Side-chain recognition in a minibinder for 8-oxo-dGTP diphosphatase

The target is 8-oxo-dGTP diphosphatase from Acidobacteriota.

Target sequence: MPNEMQSHEPPLFTVVAGIIGQGGRILICQRRKDDTFGLKWEFPGGKVLPDETPTAALARELEEELGVTAQIGAEICRTRHKYPEHAREIELLFFTAHLESPNVQNLAFEQIVWELPARLSEYDFLAADREIVERLAKGKMKFQSDASYDQMQIPRPDQNHRDSE

Starting binder sequence: SLTPEERRVLEIYERMQEIVEEYGEVIRAILPEEAYREFMRQAFGILEKAYRARGGEGPEEQVRRYKRELLELVQRFMDEVPIR

Computed backbone of the complex, before any changes:
């Protein structure tokens, strides 16, 4: 497809999400049942607000949703999603993120899980997230720093945190 | 000509106008017409307060405060916009 056949119009708005890797697992989050798209799974993040860079927006959302300070890494996926009733698209930007502390709080979700990429297809993710889920599950994306050829990883506790508030 | 402070205040106010136009378009495109009208009513109220504050005491601090109110308004309405 020629590039000029692709949409070049600005997105209606931008969403950011974090791919947070620890010990070969990725943090995934289930929306609360009374939220829009209740009980669907997603990566943590949210809308970019006025006068906010995408990386600043992601850092803010991670603090708000998980109570963590994160170092935002590379943008590893960029997708567009179109609502049926609207001609313009939204844009989703996915960044790697590295936590300064392994202690996440569940401030916004029904539950959170540290899950292996290969098992992500077992979860009912939001439709807009399915492309990156497939790419992660097939091992097509690097989501954490790899300091050696041997793929040495620091073991992490398998955490399943749920805020009972 | 404007002082550096007056220039900063004007730039903040003009950016607020741009935000209202931009996010009014987003809200109108996705949310019911009633939500768009309510957003615009509240946003113009904030703009009017910011405009008046330009000529008052401590104008930069006050206009920045009204910009924060506008950003909070935008966030509240955008929370109703589906994202995925």
């Amino acid at each position: 497809m020629p590039n000029e056949m692709q949409s070049h119009e600005p997105p209606l708005f931008t969403v950011v999400a974090g791919i947070i890797g620890q010990g070969g697992r990725i943090l995934i989050c289930q929306r609360r049942k009374d939220d829009t798209f209740g009980l669907k799974w997603e990566f943590p993040g949210g809308k970019v607000l006025p006068d906010e860079t995408p990386t600043a927006a992601l850092a803010r959302e991670l603090e708000e949703e998980l109570g963590v300070t994160a170092q935002i890494g590379a943008e590893i996926c960029r997708t567009r999603h179109k609502y049926p009733e609207h001609a313009r698209e939204i844009e989703l930007l996915f960044f790697t993120a590295h936590l300064e502390s392994p202690n996440v709080q569940n401030l916004a979700f029904e539950q959170i899980v540290w899950e292996l990429p290969a098992r992500l297809s077992e979860y009912d993710f939001l439709a807009a997230d399915r492309e990156i889920v497939e790419r992660l599950a097939k091992g097509k994306m690097k989501f954490q720093s790899d300091a050696s050829y041997d793929q040495m990883q620091i073991p992490r506790p398998d955490q399943n945190h749920r805020d009972s508030e | 000509s404007l002082t550096p402070e007056e220039r900063r205040v004007l730039e903040i106010y003009e950016r607020m106008q741009e935000i209202v136009e931009e996010y009014g378009e987003v809200i109108r495109a996705i949310l019911p017409e009633e939500a768009y009208r309510e957003f615009m009513r509240q946003a113009f109220g904030i703009l009017e307060k910011a405009y008046r504050a330009r000529g008052g005491e401590g104008p930069e601090e006050q206009v920045r405060r009204y910009k924060r109110e506008l950003l909070e308004l935008v966030q509240r309405f955008m929370d109703e916009v589906p994202i995925r």

All structures and binding effects described here are computed, and would need confirmation by experiment.

1. The predicted verdict on the binder changes V26E/I30A is greatly reduced binding. In the starting design, V26 of helix 1 rests against target L12 and F13, and I30 also meets target L12. The candidate has no reliably modelled position on the target. Placing a carboxylate on this nonpolar patch while shortening its neighbour probably spoils the hydrophobic fit. The start remains the working design.

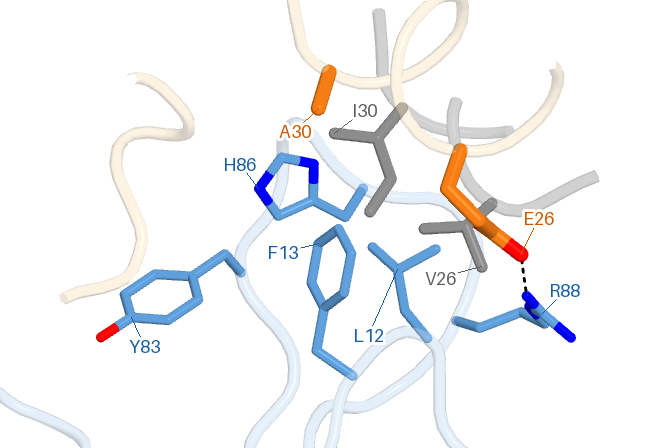
V26E/I30A near target L12, F13, Y83, H86 and R88, with old side chains gray, new ones orange and target residues blue. Only one of the repeated predictions is pictured each time, with dashes for its possible hydrogen bonds; only those that persist from model to model count as bonds in the text.

2. Candidate E25A/L71M is compared with the working design, and its predicted binding is worse. Alanine removes the salt bridge from E25 in helix 1 to target R88. In helix 3, L71 sits against target P50, which the more flexible methionine only grazes. Either loss could account for the decline, and neither change is kept.

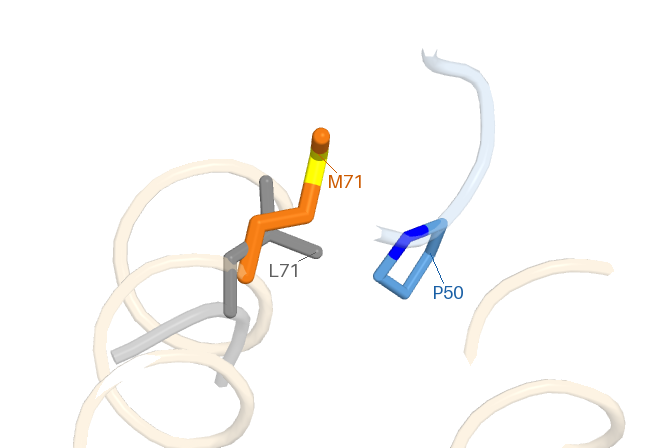
L71M beside target P50.

3. In the modelled complex, I19Y/A29T is strongly affinity-reducing. Both positions lie in helix 1, where I19 contacts target P50 and A29 skims target L12 and H86. No dependable binding geometry emerges. Tyrosine may be too bulky for the space beside the proline, or the β-branched threonine may suit the helix poorly, and the pair is dropped.

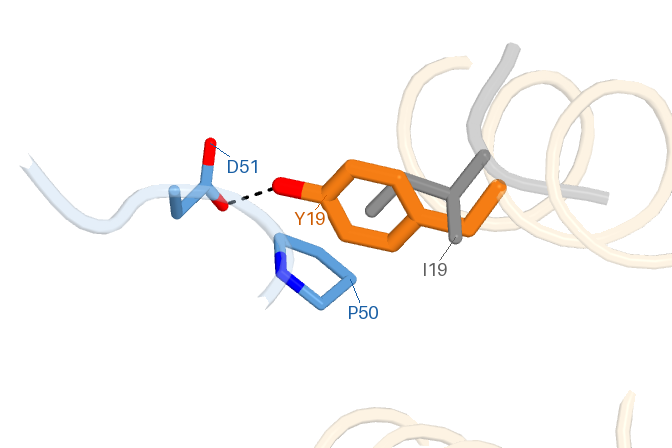
I19Y near target P50 and D51.

4. The computed verdict on I30W/P82G is improved binding. Where I30 meets target L12, the broad indole of W30 reaches target F13, Y83 and H86, plausibly a good match for these ring-bearing side chains. In the binder's terminal loop, P82 contacts target F37 and makes a backbone hydrogen bond to target Y83, whereas glycine bonds to target R31.

The rest of the loop shifts as well. Binder R84 gains contact with target V15 and G45, I83 trades packing against target V15 and K47 for target Y83, and V81 loses its backbone bond to target K47. Glycine's freedom may permit this rearrangement, but the credit cannot be divided between the changes. Both enter the working design.

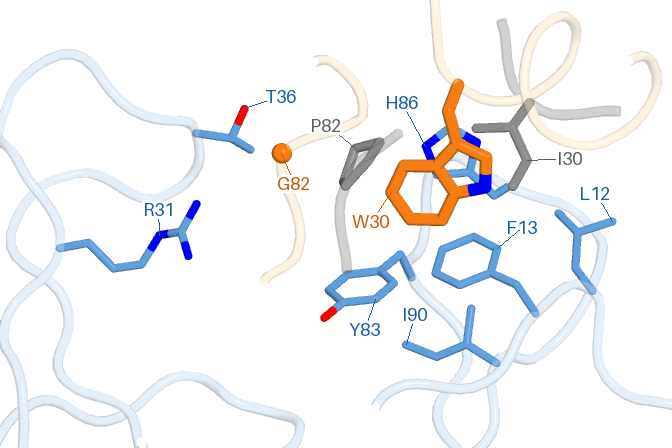
I30W/P82G among target L12, F13, R31, Y83 and H86.

5. Set against the new working design, K67A/R84M is predicted to bind far worse. K67 in helix 3 forms a salt bridge with target D51, while the terminal R84 bridges to target E42 and D129 and lies against target V15 and G45. Neither replacement carries a charge, so lost ion pairs are a likely reason that the candidate finds no convincing placement. It is discarded.

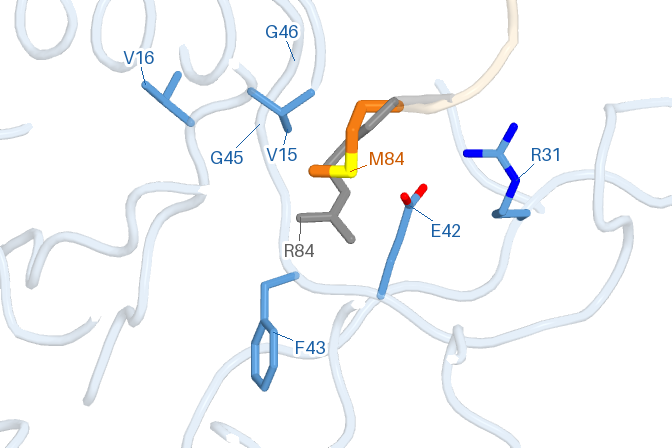
R84M near target V15, R31, E42 and G45.

6. For the bound complex, Y23F/R84W is computed to lower affinity sharply. In helix 1, phenylalanine preserves tyrosine's contact with target P50. W84 keeps the backbone hydrogen bond to target K47 and finds nonpolar partners in target V15, I90, L92, L126 and A128, but gives up both of arginine's salt bridges. The added hydrophobic contact appears to be poor compensation, and the working design stands.

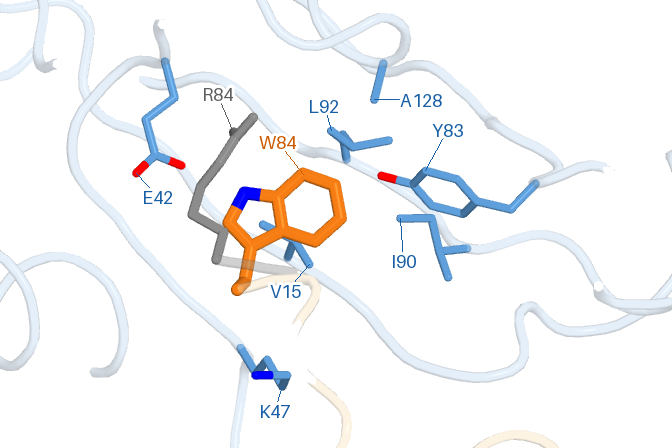
R84W among target V15, E42, K47, I90, L92 and A128.

7. For Y23F/R76E, the predicted verdict is improved binding. F23 lies against target P50 as tyrosine does, and position 76 in helix 3 has no lasting target contact with either side chain. Elsewhere, V81 regains its backbone bond to target K47. Contacts at the changed positions do not explain the gain, although it suggests that R84W is the liability in the previous candidate. Both changes are carried forward.

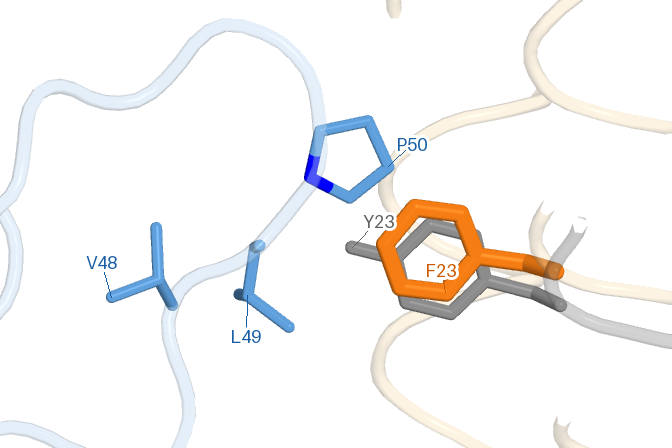
Y23F beside target V48, L49 and P50.

8. Candidate E25Q/Q75I is weighed against the working design, and its computed binding is far worse. E25 touches target L12 and pairs with target R88, while Q75 in helix 3 leans on target L49. The candidate cannot be placed with confidence and is set aside. Glutamine retains glutamate's shape without its charge, so the missing salt bridge may matter, as may isoleucine's branching.

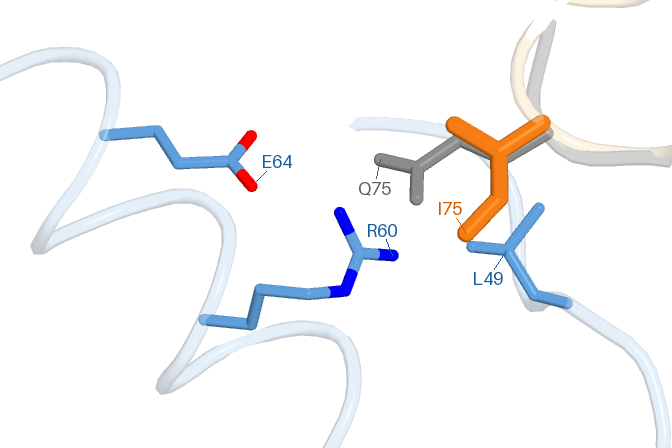
Q75I laid onto the earlier design's pose, near target L49, R60 and E64.

9. In the model, G82E/R84L brings a large loss of affinity. G82 only brushes target R31, T36 and F37, whereas R84 is paired with target E42 and D129. No trustworthy complex emerges, so the explanation is tentative: leucine cannot complement those carboxylates, and glutamate may restrict a loop that needs glycine's flexibility. Neither is retained.

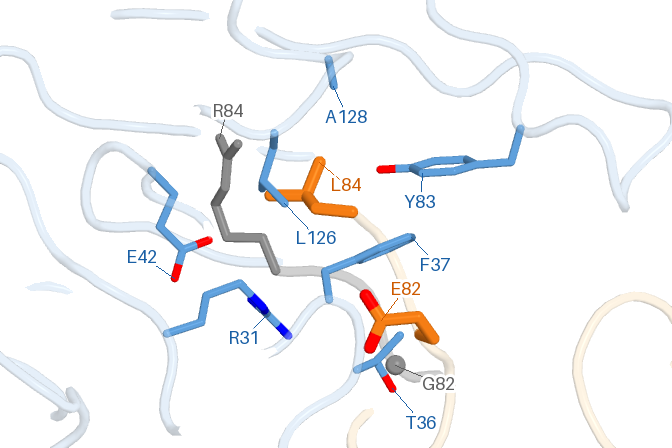
G82E/R84L superimposed on the earlier design's pose, with target R31, T36, F37 and E42.

10. The modelled verdict on I19E/A29G is much weaker binding. I19 supplies a nonpolar surface for target P50, and A29 lies just within reach of target L12 and H86. The candidate has no well-defined binding mode and is dropped. Burying a charge against proline is probably costly, and glycine may also loosen helix 1.

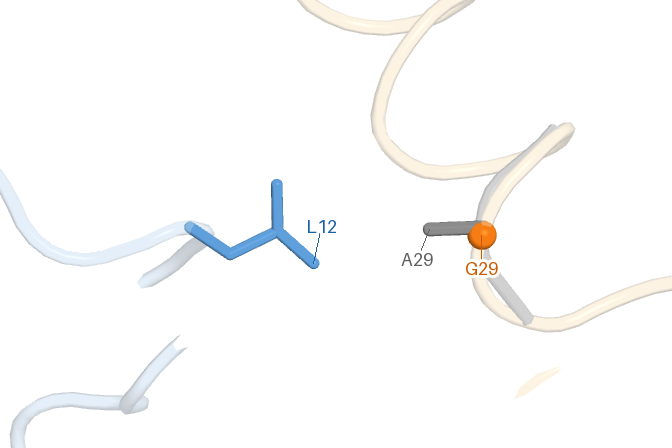
A29G laid onto the earlier design's pose, beside target L12.

11. Compared with the working design, I83F/R84K is expected to bind far worse. I83 contacts target F13, Y83 and I90; phenylalanine instead meets target F37, Y83 and L126 and takes over the backbone bond to target K47. K84 lies against target E65, with no salt bridge to target E42 or D129. Positive charge alone may be no substitute for arginine's branched guanidinium group, though the larger neighbour could also displace the lysine. The pair is rejected.

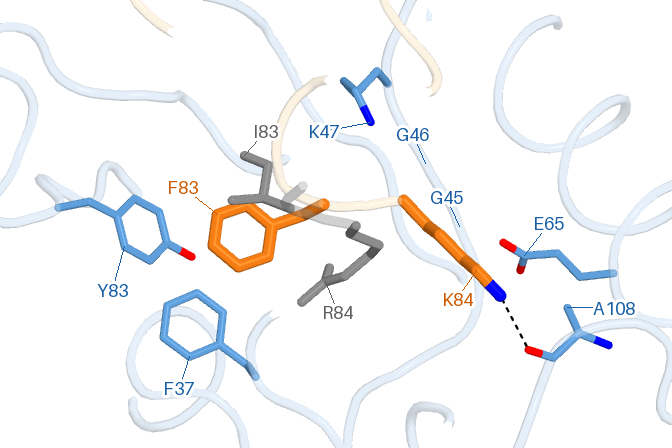
I83F/R84K among target F37, K47, E65 and Y83.

12. For the binder on its target, E5V/Q75K is predicted to enhance affinity. Position 5 in helix 1 makes no persistent target contact before or after. K75 preserves the contact with target L49 and adds a salt bridge to target E64, while coming close to the positive target R60. The new attraction plausibly outweighs that repulsion, although a contribution from E5V cannot be excluded. Both changes join the working design.

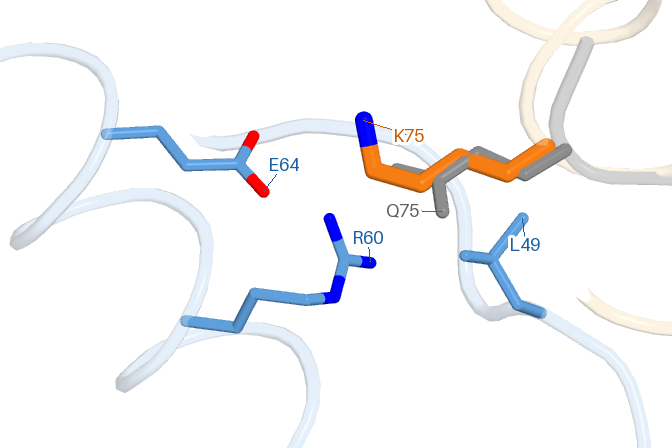
Q75K beside target L49, R60 and E64.

13. On F23Y/R84E, the computed verdict is greatly reduced binding. The restored tyrosine still meets target P50. E84, however, loses both salt bridges and the backbone bond, and makes only glancing contact with target residues including V15, E42 and G45. Neighbouring I83 also leaves target I90. Repulsion between glutamate and this acidic site is the likely cause, and the working design is unchanged.

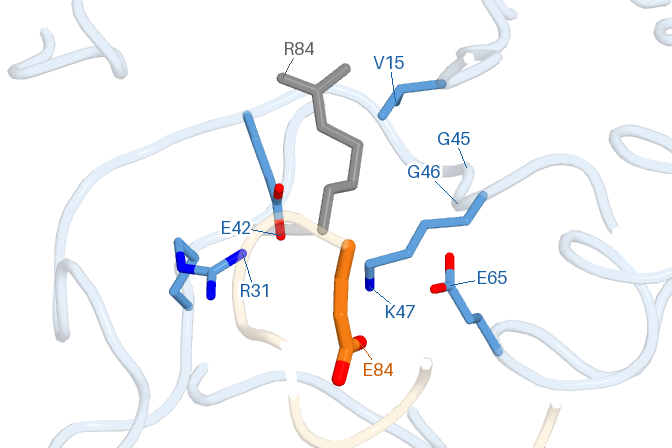
R84E near target V15, R31, E42, K47 and E65.

14. Candidate F23Y/W30Y is assessed against the working design, and its modelled binding is worse. Position 23 again keeps its contact with target P50. Y30 retains target F13 and H86 but exchanges target Y83 for L12, while binder I83 loses target I90. The smaller ring may span the aromatic patch less well, though the hydroxyl restored at 23 could share the blame. F23 and W30 stay.

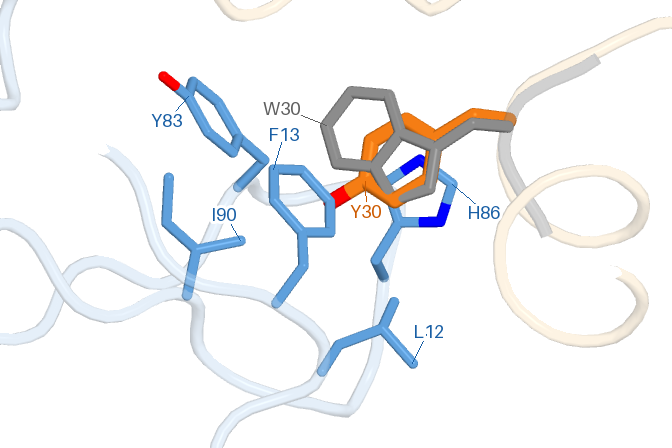
W30Y among target L12, F13, Y83, H86 and I90.

15. In the predicted complex, V26T/R84F is strongly affinity-reducing. T26 keeps valine's contact with target F13 but replaces packing against target L12 with a hydrogen bond to its backbone, and E25 loses touch with that leucine. F84 settles against target V15, I90 and L92 without salt bridges. As with tryptophan, aromatic packing seems unable to replace the ion pairs, though added polarity at 26 may also cost something. Neither change is adopted.

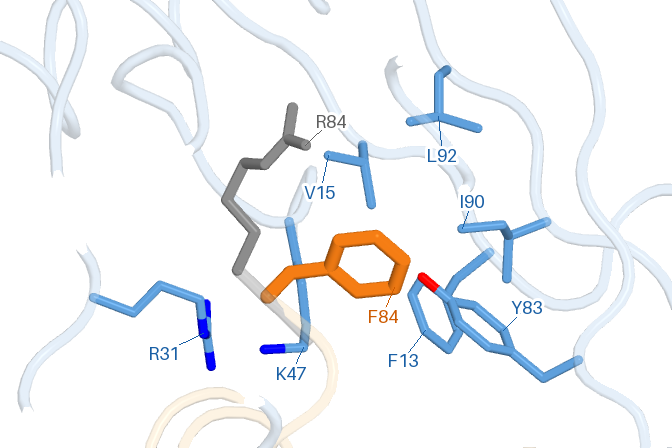
R84F among target V15, K47, I90 and L92.

16. The predicted verdict on E25Q/D79Q is a steep fall in binding. In the working design, E25 pairs with target R88, and D79 in helix 3 makes only marginal contact with target K47. With both acids neutralised, the candidate has no reliable placement and is discarded. E25Q is common to this candidate and the eighth, which points to its lost charge without isolating it.

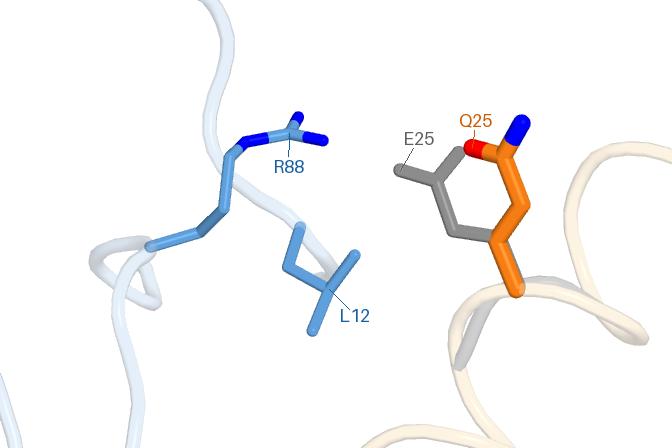
E25Q overlaid on the earlier design's pose, beside target L12 and R88.

17. Judged against the working design, E25D/V81A has far worse computed binding. Aspartate keeps the charge but loses hold of target R88 and L12, presumably because it is one methylene shorter. In the loop, A81 gives up valine's packing and backbone bond with target K47 and merely skims target T36. New contacts from A29 and W30 to target L12 evidently do not compensate, and the pair is dropped.

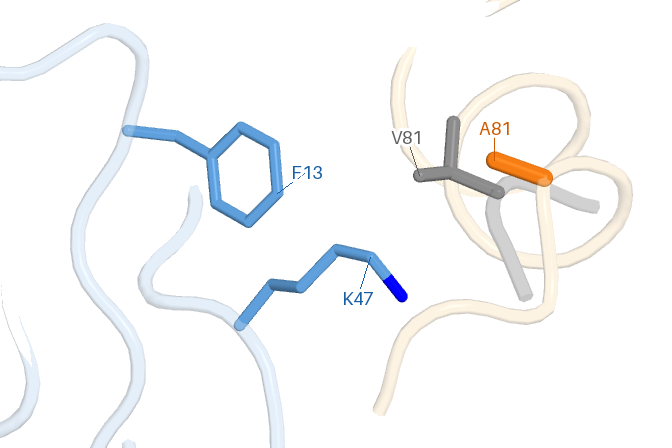
V81A near target F13 and K47.

18. For the modelled complex, R15M/A29S lowers affinity greatly. R15 in helix 1 lies against target D51 and forms a salt bridge with it, whereas methionine finds no stable partner. S29 keeps the backbone hydrogen bond that A29 makes to target H86 in the working design, and R84 gains a bond to the backbone of target F43. The lost ion pair is the most evident explanation, and neither change is kept.

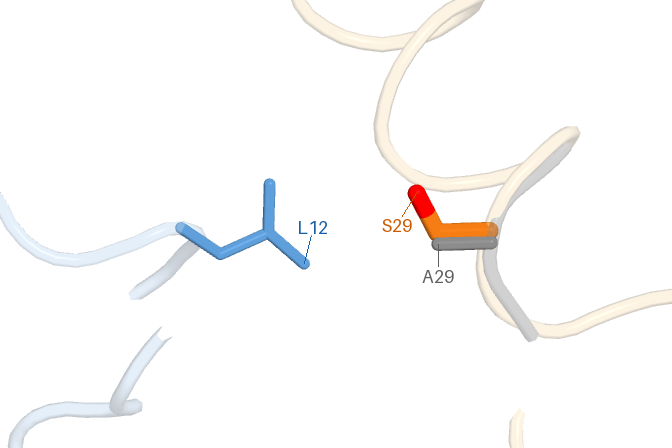
A29S beside target L12.

The best design overall is candidate 12, which carries E5V/Y23F/I30W/Q75K/R76E/P82G. It is predicted to bind far better than the start, with a confidently modelled interface.

Final binder sequence: SLTPVERRVLEIYERMQEIVEEFGEVIRAWLPEEAYREFMRQAFGILEKAYRARGGEGPEEQVRRYKRELLELVKEFMDEVGIR

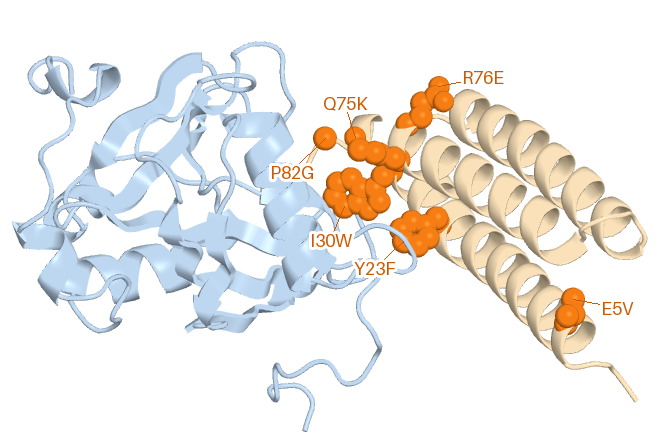
The whole final complex, with the target pale blue, the binder pale orange and side chains that differ from the start as orange spheres.

The predictions favor a binder that combines fitted nonpolar contacts with well-placed charges. Binder I19, F23, L71 and V74 surround target P50, while V26, M78 and I83 cover target F13 and its surroundings. A large aromatic side chain at 30 extends this cover to target Y83 and H86. In the terminal loop, the preferred arrangement has valine at 81 against target K47 and glycine at 82.

Among charges, the clearest preference is arginine at 84, facing target E42 and D129: every candidate that replaces it fares far worse, even with lysine. The models also favor positive side chains at 15 and 67 for target D51, lysine at 75 for target E64, and the full reach of glutamate at 25 for target R88. Because the changes come in pairs, each assignment is an inference. Together they argue against neutralising or reversing these charges, trading salt bridges for hydrophobic bulk, and placing acids at the nonpolar positions 19 and 26.